User: The target is a bacterial peptidyl-prolyl cis-trans isomerase.

Target sequence: MSKIFPGCRVKLAFVLSLPDGTEVDAATSEEPMELLVGDGSISPGLEFAFQGMGAGESGRFDIPPGIAFPMPDEDKIFVLPPEDFDGEIVPEAGQFIEFDLPSGESTVARVLAISEEGMALDFNHPLAGLPLVFEVHVLDVQC

Starting minibinder: RSGRIRIRIRIIGTSFEDYLADLFRVLERWETRALRRKAEGDEDAIADLEAALRRRTRSSRHKLFYLQQMDEFVDAFLAELKR

Folding the sequences together gives this model.
Amino acid sequence: MSKIFPGCRVKLAFVLSLPDGTEVDAATSEEPMELLVGDGSISPGLEFAFQGMGAGESGRFDIPPGIAFPMPDEDKIFVLPPEDFDGEIVPEAGQFIEFDLPSGESTVARVLAISEEGMALDFNHPLAGLPLVFEVHVLDVQC
Amino acid sequence: RSGRIRIRIRIIGTSFEDYLADLFRVLERWETRALRRKAEGDEDAIADLEAALRRRTRSSRHKLFYLQQMDEFVDAFLAELKR
């Protein structure tokens, strides 16, 4: 029967998790994920895991660091000077903090270190450098 | 200027799950802002995002889609932070 390749529309049940069991995302057979394979909507490294599978098939994939999401990039580390934020709040290394710019944009980063230069903040992808477990059950394949 | 606050910060804690939840909320806000700019007629900024949004269905609004877009958002934020 039809096997998954780029251009197919697929319905999947899945669990994406860390090796310690921490769940990142999931979809059940009752509310499956539907996607067009190869359109860039999800990581190509995840799509590669289920290529060649057909409806009714299941797989469990150990995904090495860097395959689904990039390795950590030192260019994503930014030192926020002390004068650029409110000194009443004193973060510690290992904490996650949320930032609101005056423009209204915001994001979240991990504090790597505190020094006289300020806070070293890690803006890398949350899954950068992490191994993953991807469990997939294919419900439907339309090519 | 010395002592002028540009950046508001809030400590979330040390939970990776809370960190992810907050990131997904931020990305959802960014998505909503892009849709509003489309409604206001900002054709250039909206066209690329509109194409990406159309590729998703309601049943496909899983965290995997936000994780794929994460680096684009972060790069834009870092560029503003460095201004």

All structures and binding effects here are computed, not measured.

The first step pairs binder mutations Ile9Arg and Leu81Ile. Ile9, in the N-terminal loop, packs against target Phe85, Ile89 and Phe99, and Leu81, in the third helix, against Phe78 and Phe123. Should these go into affinity maturation?

Reply: No; they are predicted to undermine binding, so the starting design remains the current lead. Arg9 only grazes target Ile89, while Ile81 keeps its partners and adds Leu101. Lost hydrophobic packing could contribute, but neither mutation is tested alone.

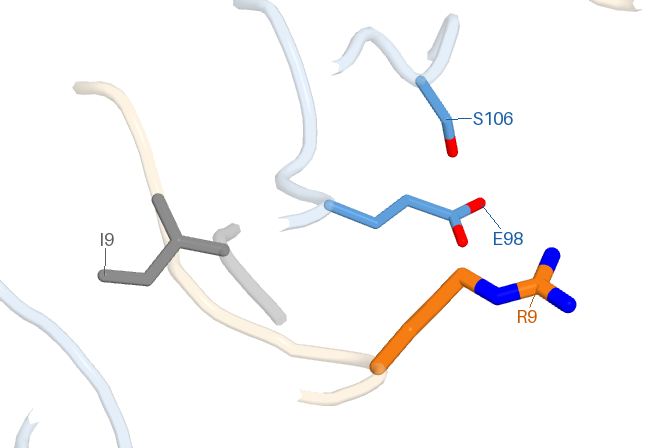
Ile9Arg near target Glu98 and Ser106, with the old binder overlaid on the new pose: old side chain gray, new orange, target residues blue. The close-ups each come from a single predicted structure, whose polar contacts are dashed; the description keeps to bonds found in a majority of the models.

User: In the third helix, Val74 rests on target Phe123, and Ala76 has no steady partner. Do Val74Arg and Ala76His improve binding, or are they a liability?

Reply: They improve predicted binding, and both enter the current lead. Arg74 keeps Phe123 and hydrogen-bonds to the target backbone at Val108, Phe123 and Asn124, while His76 just brushes Glu105. Arginine's reach and multiple donors plausibly help, though the pair shares the credit.

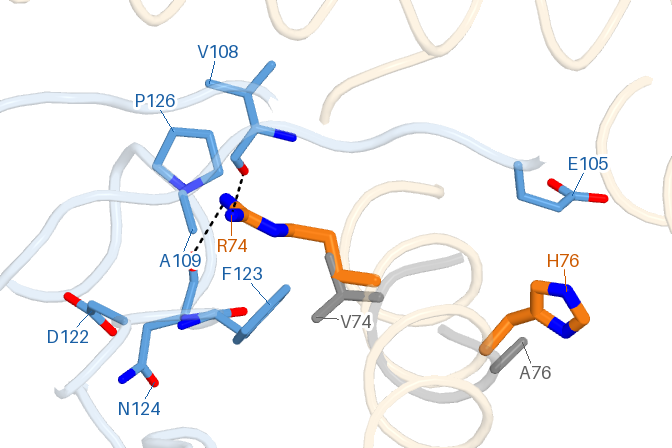
Val74Arg and Ala76His with target Glu105, Val108, Asp122, Phe123 and Asn124.

User: Loop residue Thr57 grazes target Glu34, while Lys63 packs against Asp25 and hydrogen-bonds to it through its own backbone. After Thr57Leu and Lys63Leu, how well does this binder bind?

Reply: Much less well, by prediction; the current lead stays. Leu57 has no steady partner, and Leu63 hardly meets target Asp25. Removing a positive charge beside that acid may be costly.

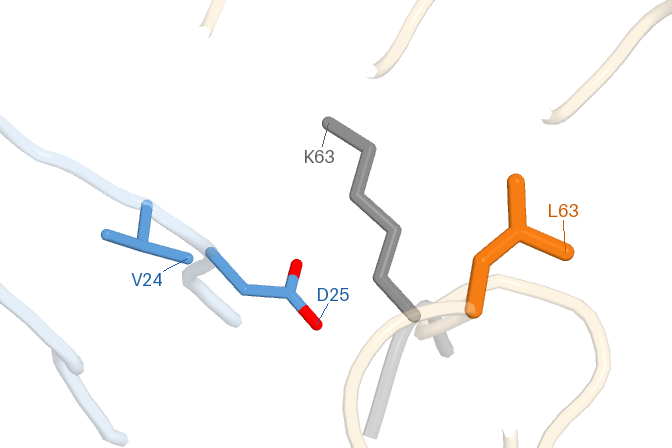
Lys63Leu beside target Val24 and Asp25.

User: In the first helix, Tyr19 lies against target Phe96, Val108, Ala109 and Pro126, and Arg37 forms a salt bridge with Glu105. Should Tyr19Lys and Arg37His go forward?

Reply: No; they seem to undermine predicted binding severely. The complex cannot be modelled with confidence, so new contacts are unknown. A charged lysine probably suits that hydrophobic patch poorly, and histidine may not sustain the salt bridge.

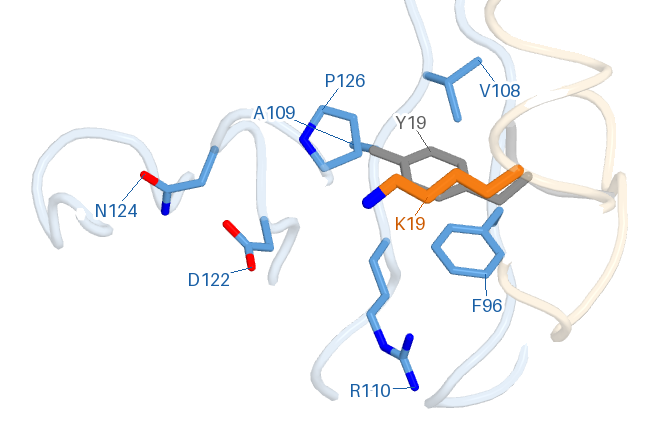
Tyr19Lys with target Phe96, Val108, Ala109 and Pro126.

User: Next, Ile9Arg comes with Gln68Thr. Ile9 contacts target Phe85, Ile89, Ile97 and Phe99; Gln68, in the third helix, touches Ser41 and Ile42 and hydrogen-bonds to the Ser43 backbone. Improvement or liability?

Reply: A predicted improvement, and both join the current lead. The smaller Thr68 keeps target Ile42 and the Ser43 bond. Arg9 again only grazes Ile89, while binder Ile11 gains target Pro91. The contacts don't readily explain the gain, but losing Ile9's packing is evidently tolerable here.

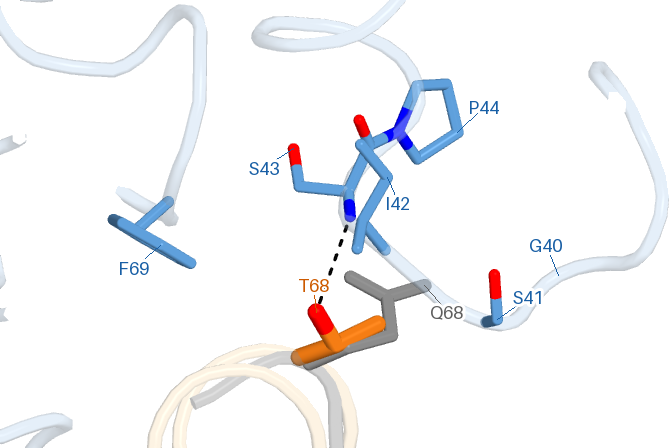
Gln68Thr with target Ser41, Ile42 and Ser43.

User: Loop residue Ile7 touches target Phe85 and Phe99, and Tyr19 covers Phe96, Val108 and Pro126. How is binding after Ile7Val and Tyr19Ala?

Reply: Predicted to be far weaker, so both are dropped. Val7 trades target Phe85 for Leu80, and Ala19 retains only Phe96. Together with the lysine result, this suggests that position 19 needs a large ring to cover its patch.

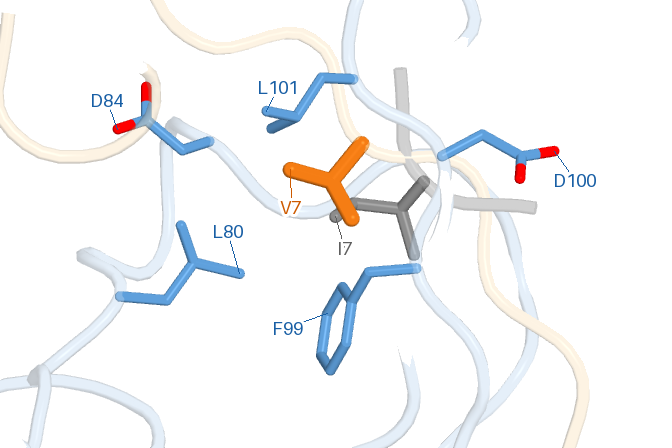
Ile7Val near target Leu80, Phe99 and Leu101, with the old binder overlaid on the new pose.

User: Ile12 pairs backbones with target Phe96 and packs against Phe96, Ile97 and Val108; Phe73 has no steady partner. Do Ile12Val and Phe73Gln belong in affinity maturation?

Reply: No; the predicted loss is large. Val12 merely brushes target Gln95, Gln73 finds no partner, and binder Arg10 loses its bonds to target Glu98. The loop seems to slip from the target's strand, though either mutation could be responsible.

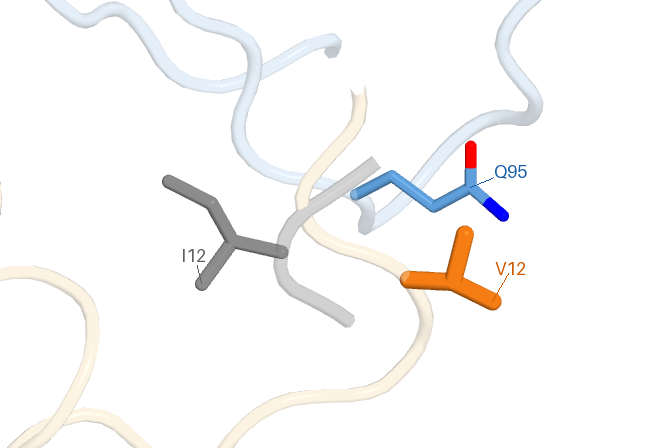
Ile12Val near target Gln95, with the old binder overlaid on the new pose.

User: In the third helix, Lys63 leans on target Asp25, and Asp71 forms a salt bridge with Lys76. Do Lys63Trp and Asp71Glu help or hurt?

Reply: They are a major predicted liability and are set aside. Trp63 still touches target Asp25, adding a backbone hydrogen bond, and Glu71 keeps the bridge. These contacts don't explain the drop, although position 63 has again lost its charge.

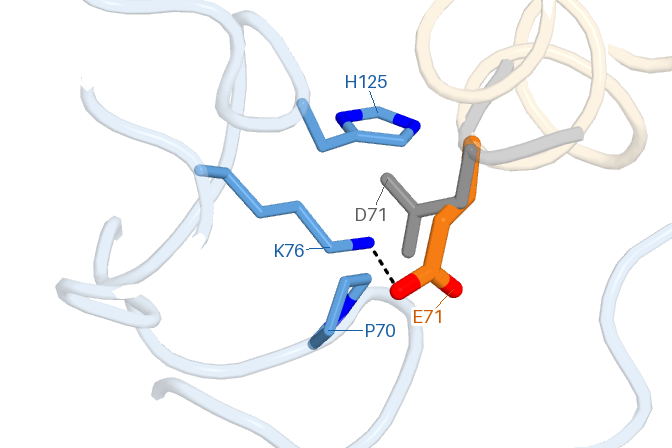
Asp71Glu with target Pro70, Lys76 and His125.

User: Arg6 pairs backbones with target Asp100, and Ile12 engages Phe96, Ile97 and Val108. How well does the binder do after Arg6Gly and Ile12Val?

Reply: Probably far less well, according to the model; neither is kept. Both backbone pairings survive, but Val12 packs only against target Phe96. Valine loses Ile97 and Val108 in both its appearances, suggesting that isoleucine's extra carbon matters. Glycine may also loosen the loop.

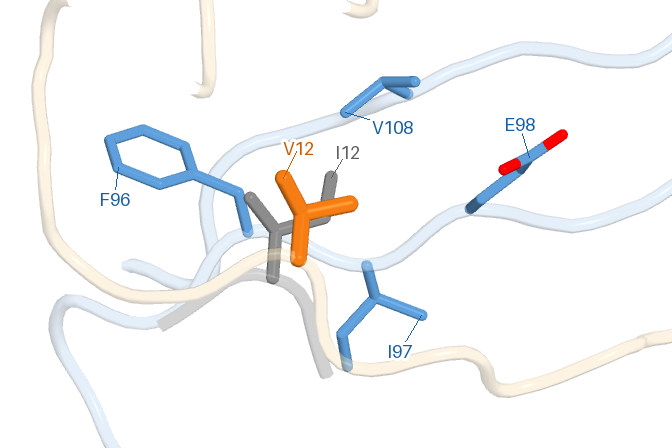
Ile12Val with target Phe96, Ile97 and Val108.

User: Phe16, in the first helix, sits against target Leu18, Pro126 and Leu127, and Asp71 pairs with Lys76. Should Phe16Leu and Asp71Glu advance?

Reply: No; they are expected to weaken binding. Leu16 keeps the same partners, and Glu71 holds its bridge while adding target Pro70. Binder Arg10 loses its bonds to target Glu98, though Arg8 and Arg9 pick up similar ones. The cause is unclear.

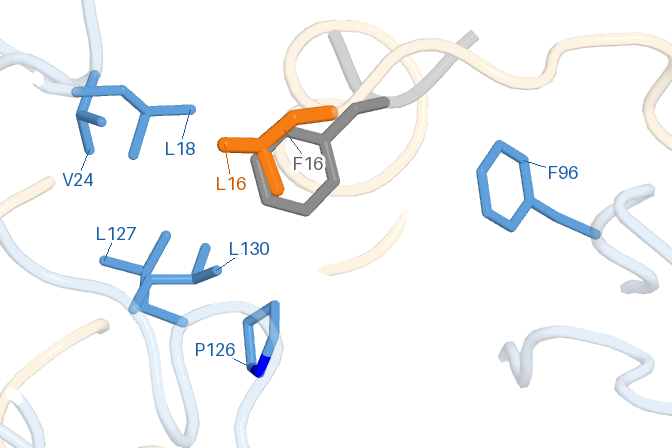
Phe16Leu with target Leu18, Pro126 and Leu127.

User: In the N-terminal loop, Arg4 grazes target Pro102 and Thr14 packs against Gln95. Are Arg4Trp and Thr14Ser an asset or a liability?

Reply: A liability for predicted binding, so the current lead stands. Trp4 settles against target Glu83 and Asp84, while Ser14 only skims Gly94, Gln95 and Phe96. Threonine's methyl may supply useful packing, and an acidic surface probably suits arginine better than tryptophan.

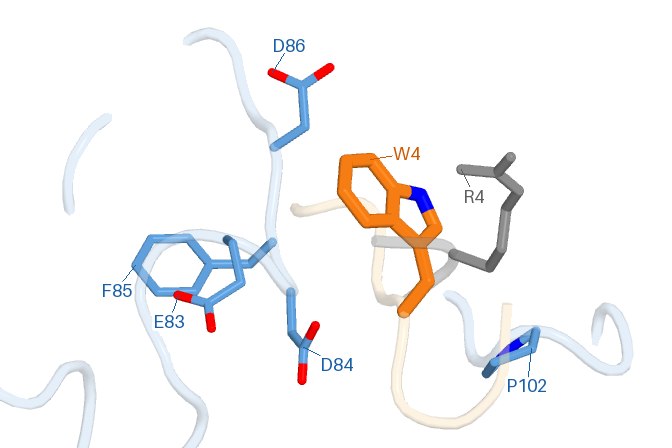
Arg4Trp with target Glu83, Asp84 and Pro102.

User: Thr14 rests on target Gln95, and Leu23, in the first helix, on Pro126. What becomes of binding after Thr14Ser and Leu23Val?

Reply: It is predicted to fall sharply, and both are discarded. Ser14 again makes only glancing contact, and Val23 touches target Val108 instead of Pro126. Shortening both side chains probably loosens the fit.

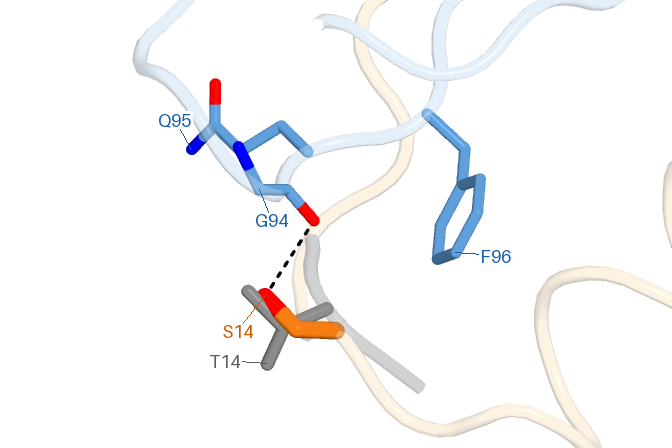
Thr14Ser with target Gly94, Gln95 and Phe96.

User: In the third helix, His62 has no steady partner, and Met70 lies on target His125 and Pro126. Should His62Gly and Met70Phe go into maturation?

Reply: No; they seem to lower modelled affinity. Gly62 stays unengaged and Phe70 adds target Asn124, but binder Asp71 loses its bridge to target Lys76. The rigid ring may disturb its neighbor, or glycine may destabilize the helix.

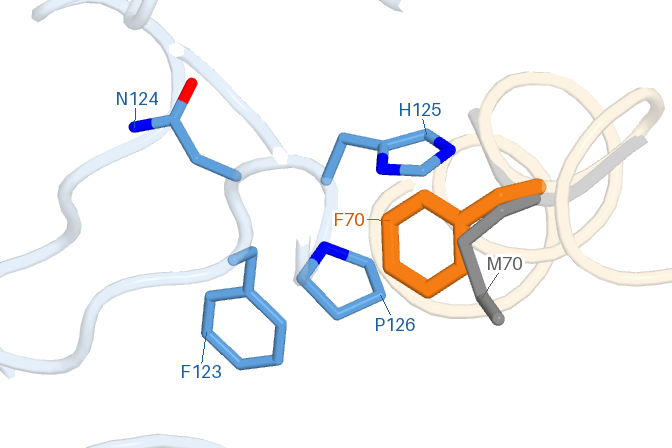
Met70Phe with target Asn124, His125 and Pro126.

User: Loop residue Arg61 packs against target Phe14, Ala27 and Met33, forms a salt bridge with Asp25 and bonds to the Ala26 backbone. Arg74 touches Phe123 and bonds to the backbone at Val108, Asp122 and Asn124. Do Arg61Trp and Arg74Leu improve binding?

Reply: They are a severe predicted liability, so both arginines stay. Trp61 has no steady partner, and Leu74 only skims target Phe123 through Pro126. Both polar networks vanish, presumably because neither replacement offers arginine's charge and multiple donors.

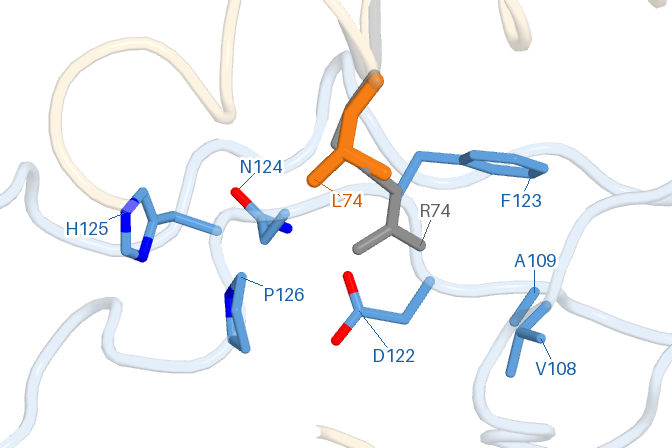
Arg74Leu with target Val108, Asp122, Phe123 and Asn124.

User: Arg9 brushes target Ile89, and Phe16 contacts Leu18, Pro126 and Leu127. After Arg9Met and Phe16Leu, how well does it bind?

Reply: Probably much less well, the predictions say; neither is adopted. Met9 nestles against target Phe85, Ile89, Ile97, Phe99 and Met119, and Leu16 keeps its partners, so their contacts don't explain the loss. Filling the patch beside position 9 guarantees nothing.

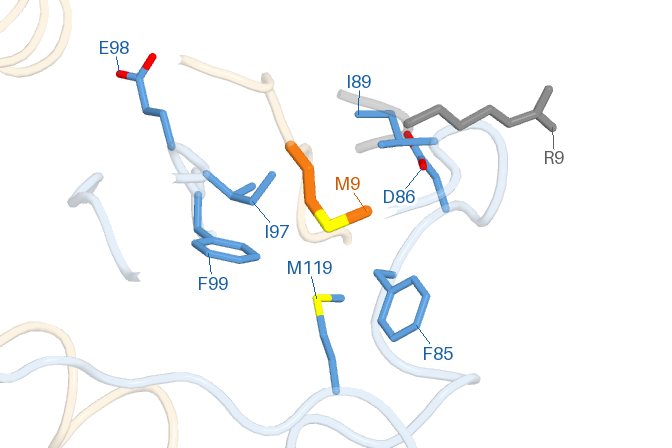
Arg9Met with target Phe85, Ile89, Ile97, Phe99 and Met119, with the old binder overlaid on the new pose.

User: Leu23 touches target Pro126, and Lys63 touches Asp25. Should Leu23Val and Lys63Leu be carried forward?

Reply: No; they appear to cut predicted affinity heavily. Val23 again swaps target Pro126 for Val108, while Leu63 packs against Asp25 and bonds to it through its backbone. Every uncharged replacement at 63 accompanies a large loss, hinting that charge matters, though each comes with another mutation.

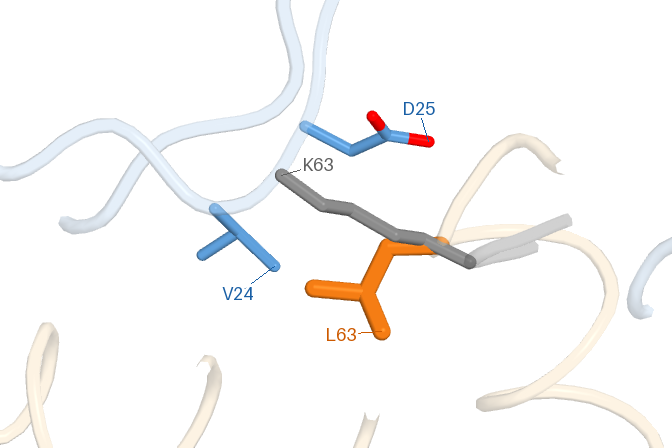
Lys63Leu with target Val24 and Asp25.

User: In the first helix, Phe16 covers target Leu18, Pro126 and Leu127, and Val26 meets Ser106, Thr107 and Val108. Do Phe16Glu and Val26Glu improve binding or harm it?

Reply: They do great harm to predicted binding, so the current lead holds. Glu16 abandons its hydrophobic partners for a salt bridge with target Arg110, and Glu26 keeps Thr107 and Val108. One bridge probably cannot repay the lost packing and the added negative charge on an acidic target.

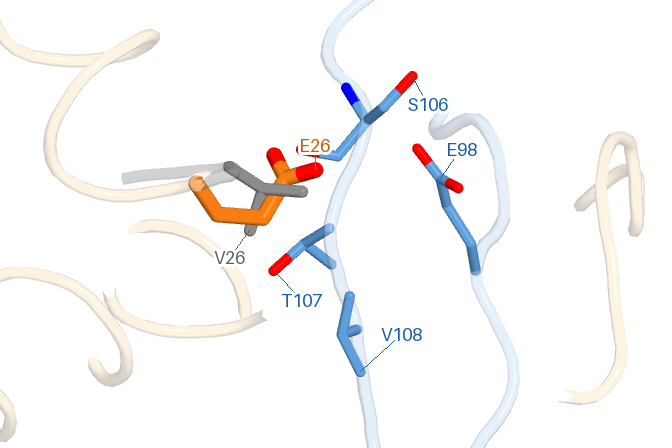
Val26Glu with target Glu98, Ser106, Thr107 and Val108.

User: Which design comes out best, and what does this target want?

Reply: The best carries Ile9Arg, Gln68Thr, Val74Arg and Ala76His. It is predicted to bind far better than the start, with a confidently modelled interface.

Final sequence: RSGRIRIRRRIIGTSFEDYLADLFRVLERWETRALRRKAEGDEDAIADLEAALRRRTRSSRHKLFYLTQMDEFRDHFLAELKR

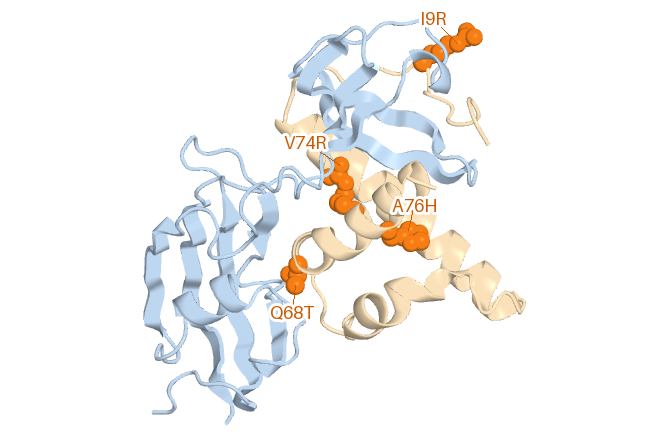
The final complex, target pale blue and binder pale orange, with side chains that differ from the start as orange spheres.

The predictions favor an extended binder loop pairing backbones with target Phe96, Glu98 and Asp100, with isoleucine at binder position 12 and threonine at 14. They also favor large hydrophobic side chains on the first helix: binder Phe16, Tyr19 and Leu23 all meet target Pro126, and Tyr19 also covers Phe96 and Val108.

Among polar contacts, they favor binder Arg61 and Lys63 beside target Asp25, binder Arg74 reaching the target backbone around Asp122 and Asn124, and binder Asp71 facing target Lys76. Binder position 9 tolerates arginine, and threonine suffices at 68.

Since mutations come in pairs, individual roles remain inferences. The predictions argue against shrinking the hydrophobic anchors at 12, 16, 19 and 23, placing charges at 16 or 19, and exchanging the positive residues at 61, 63 and 74 for hydrophobic ones.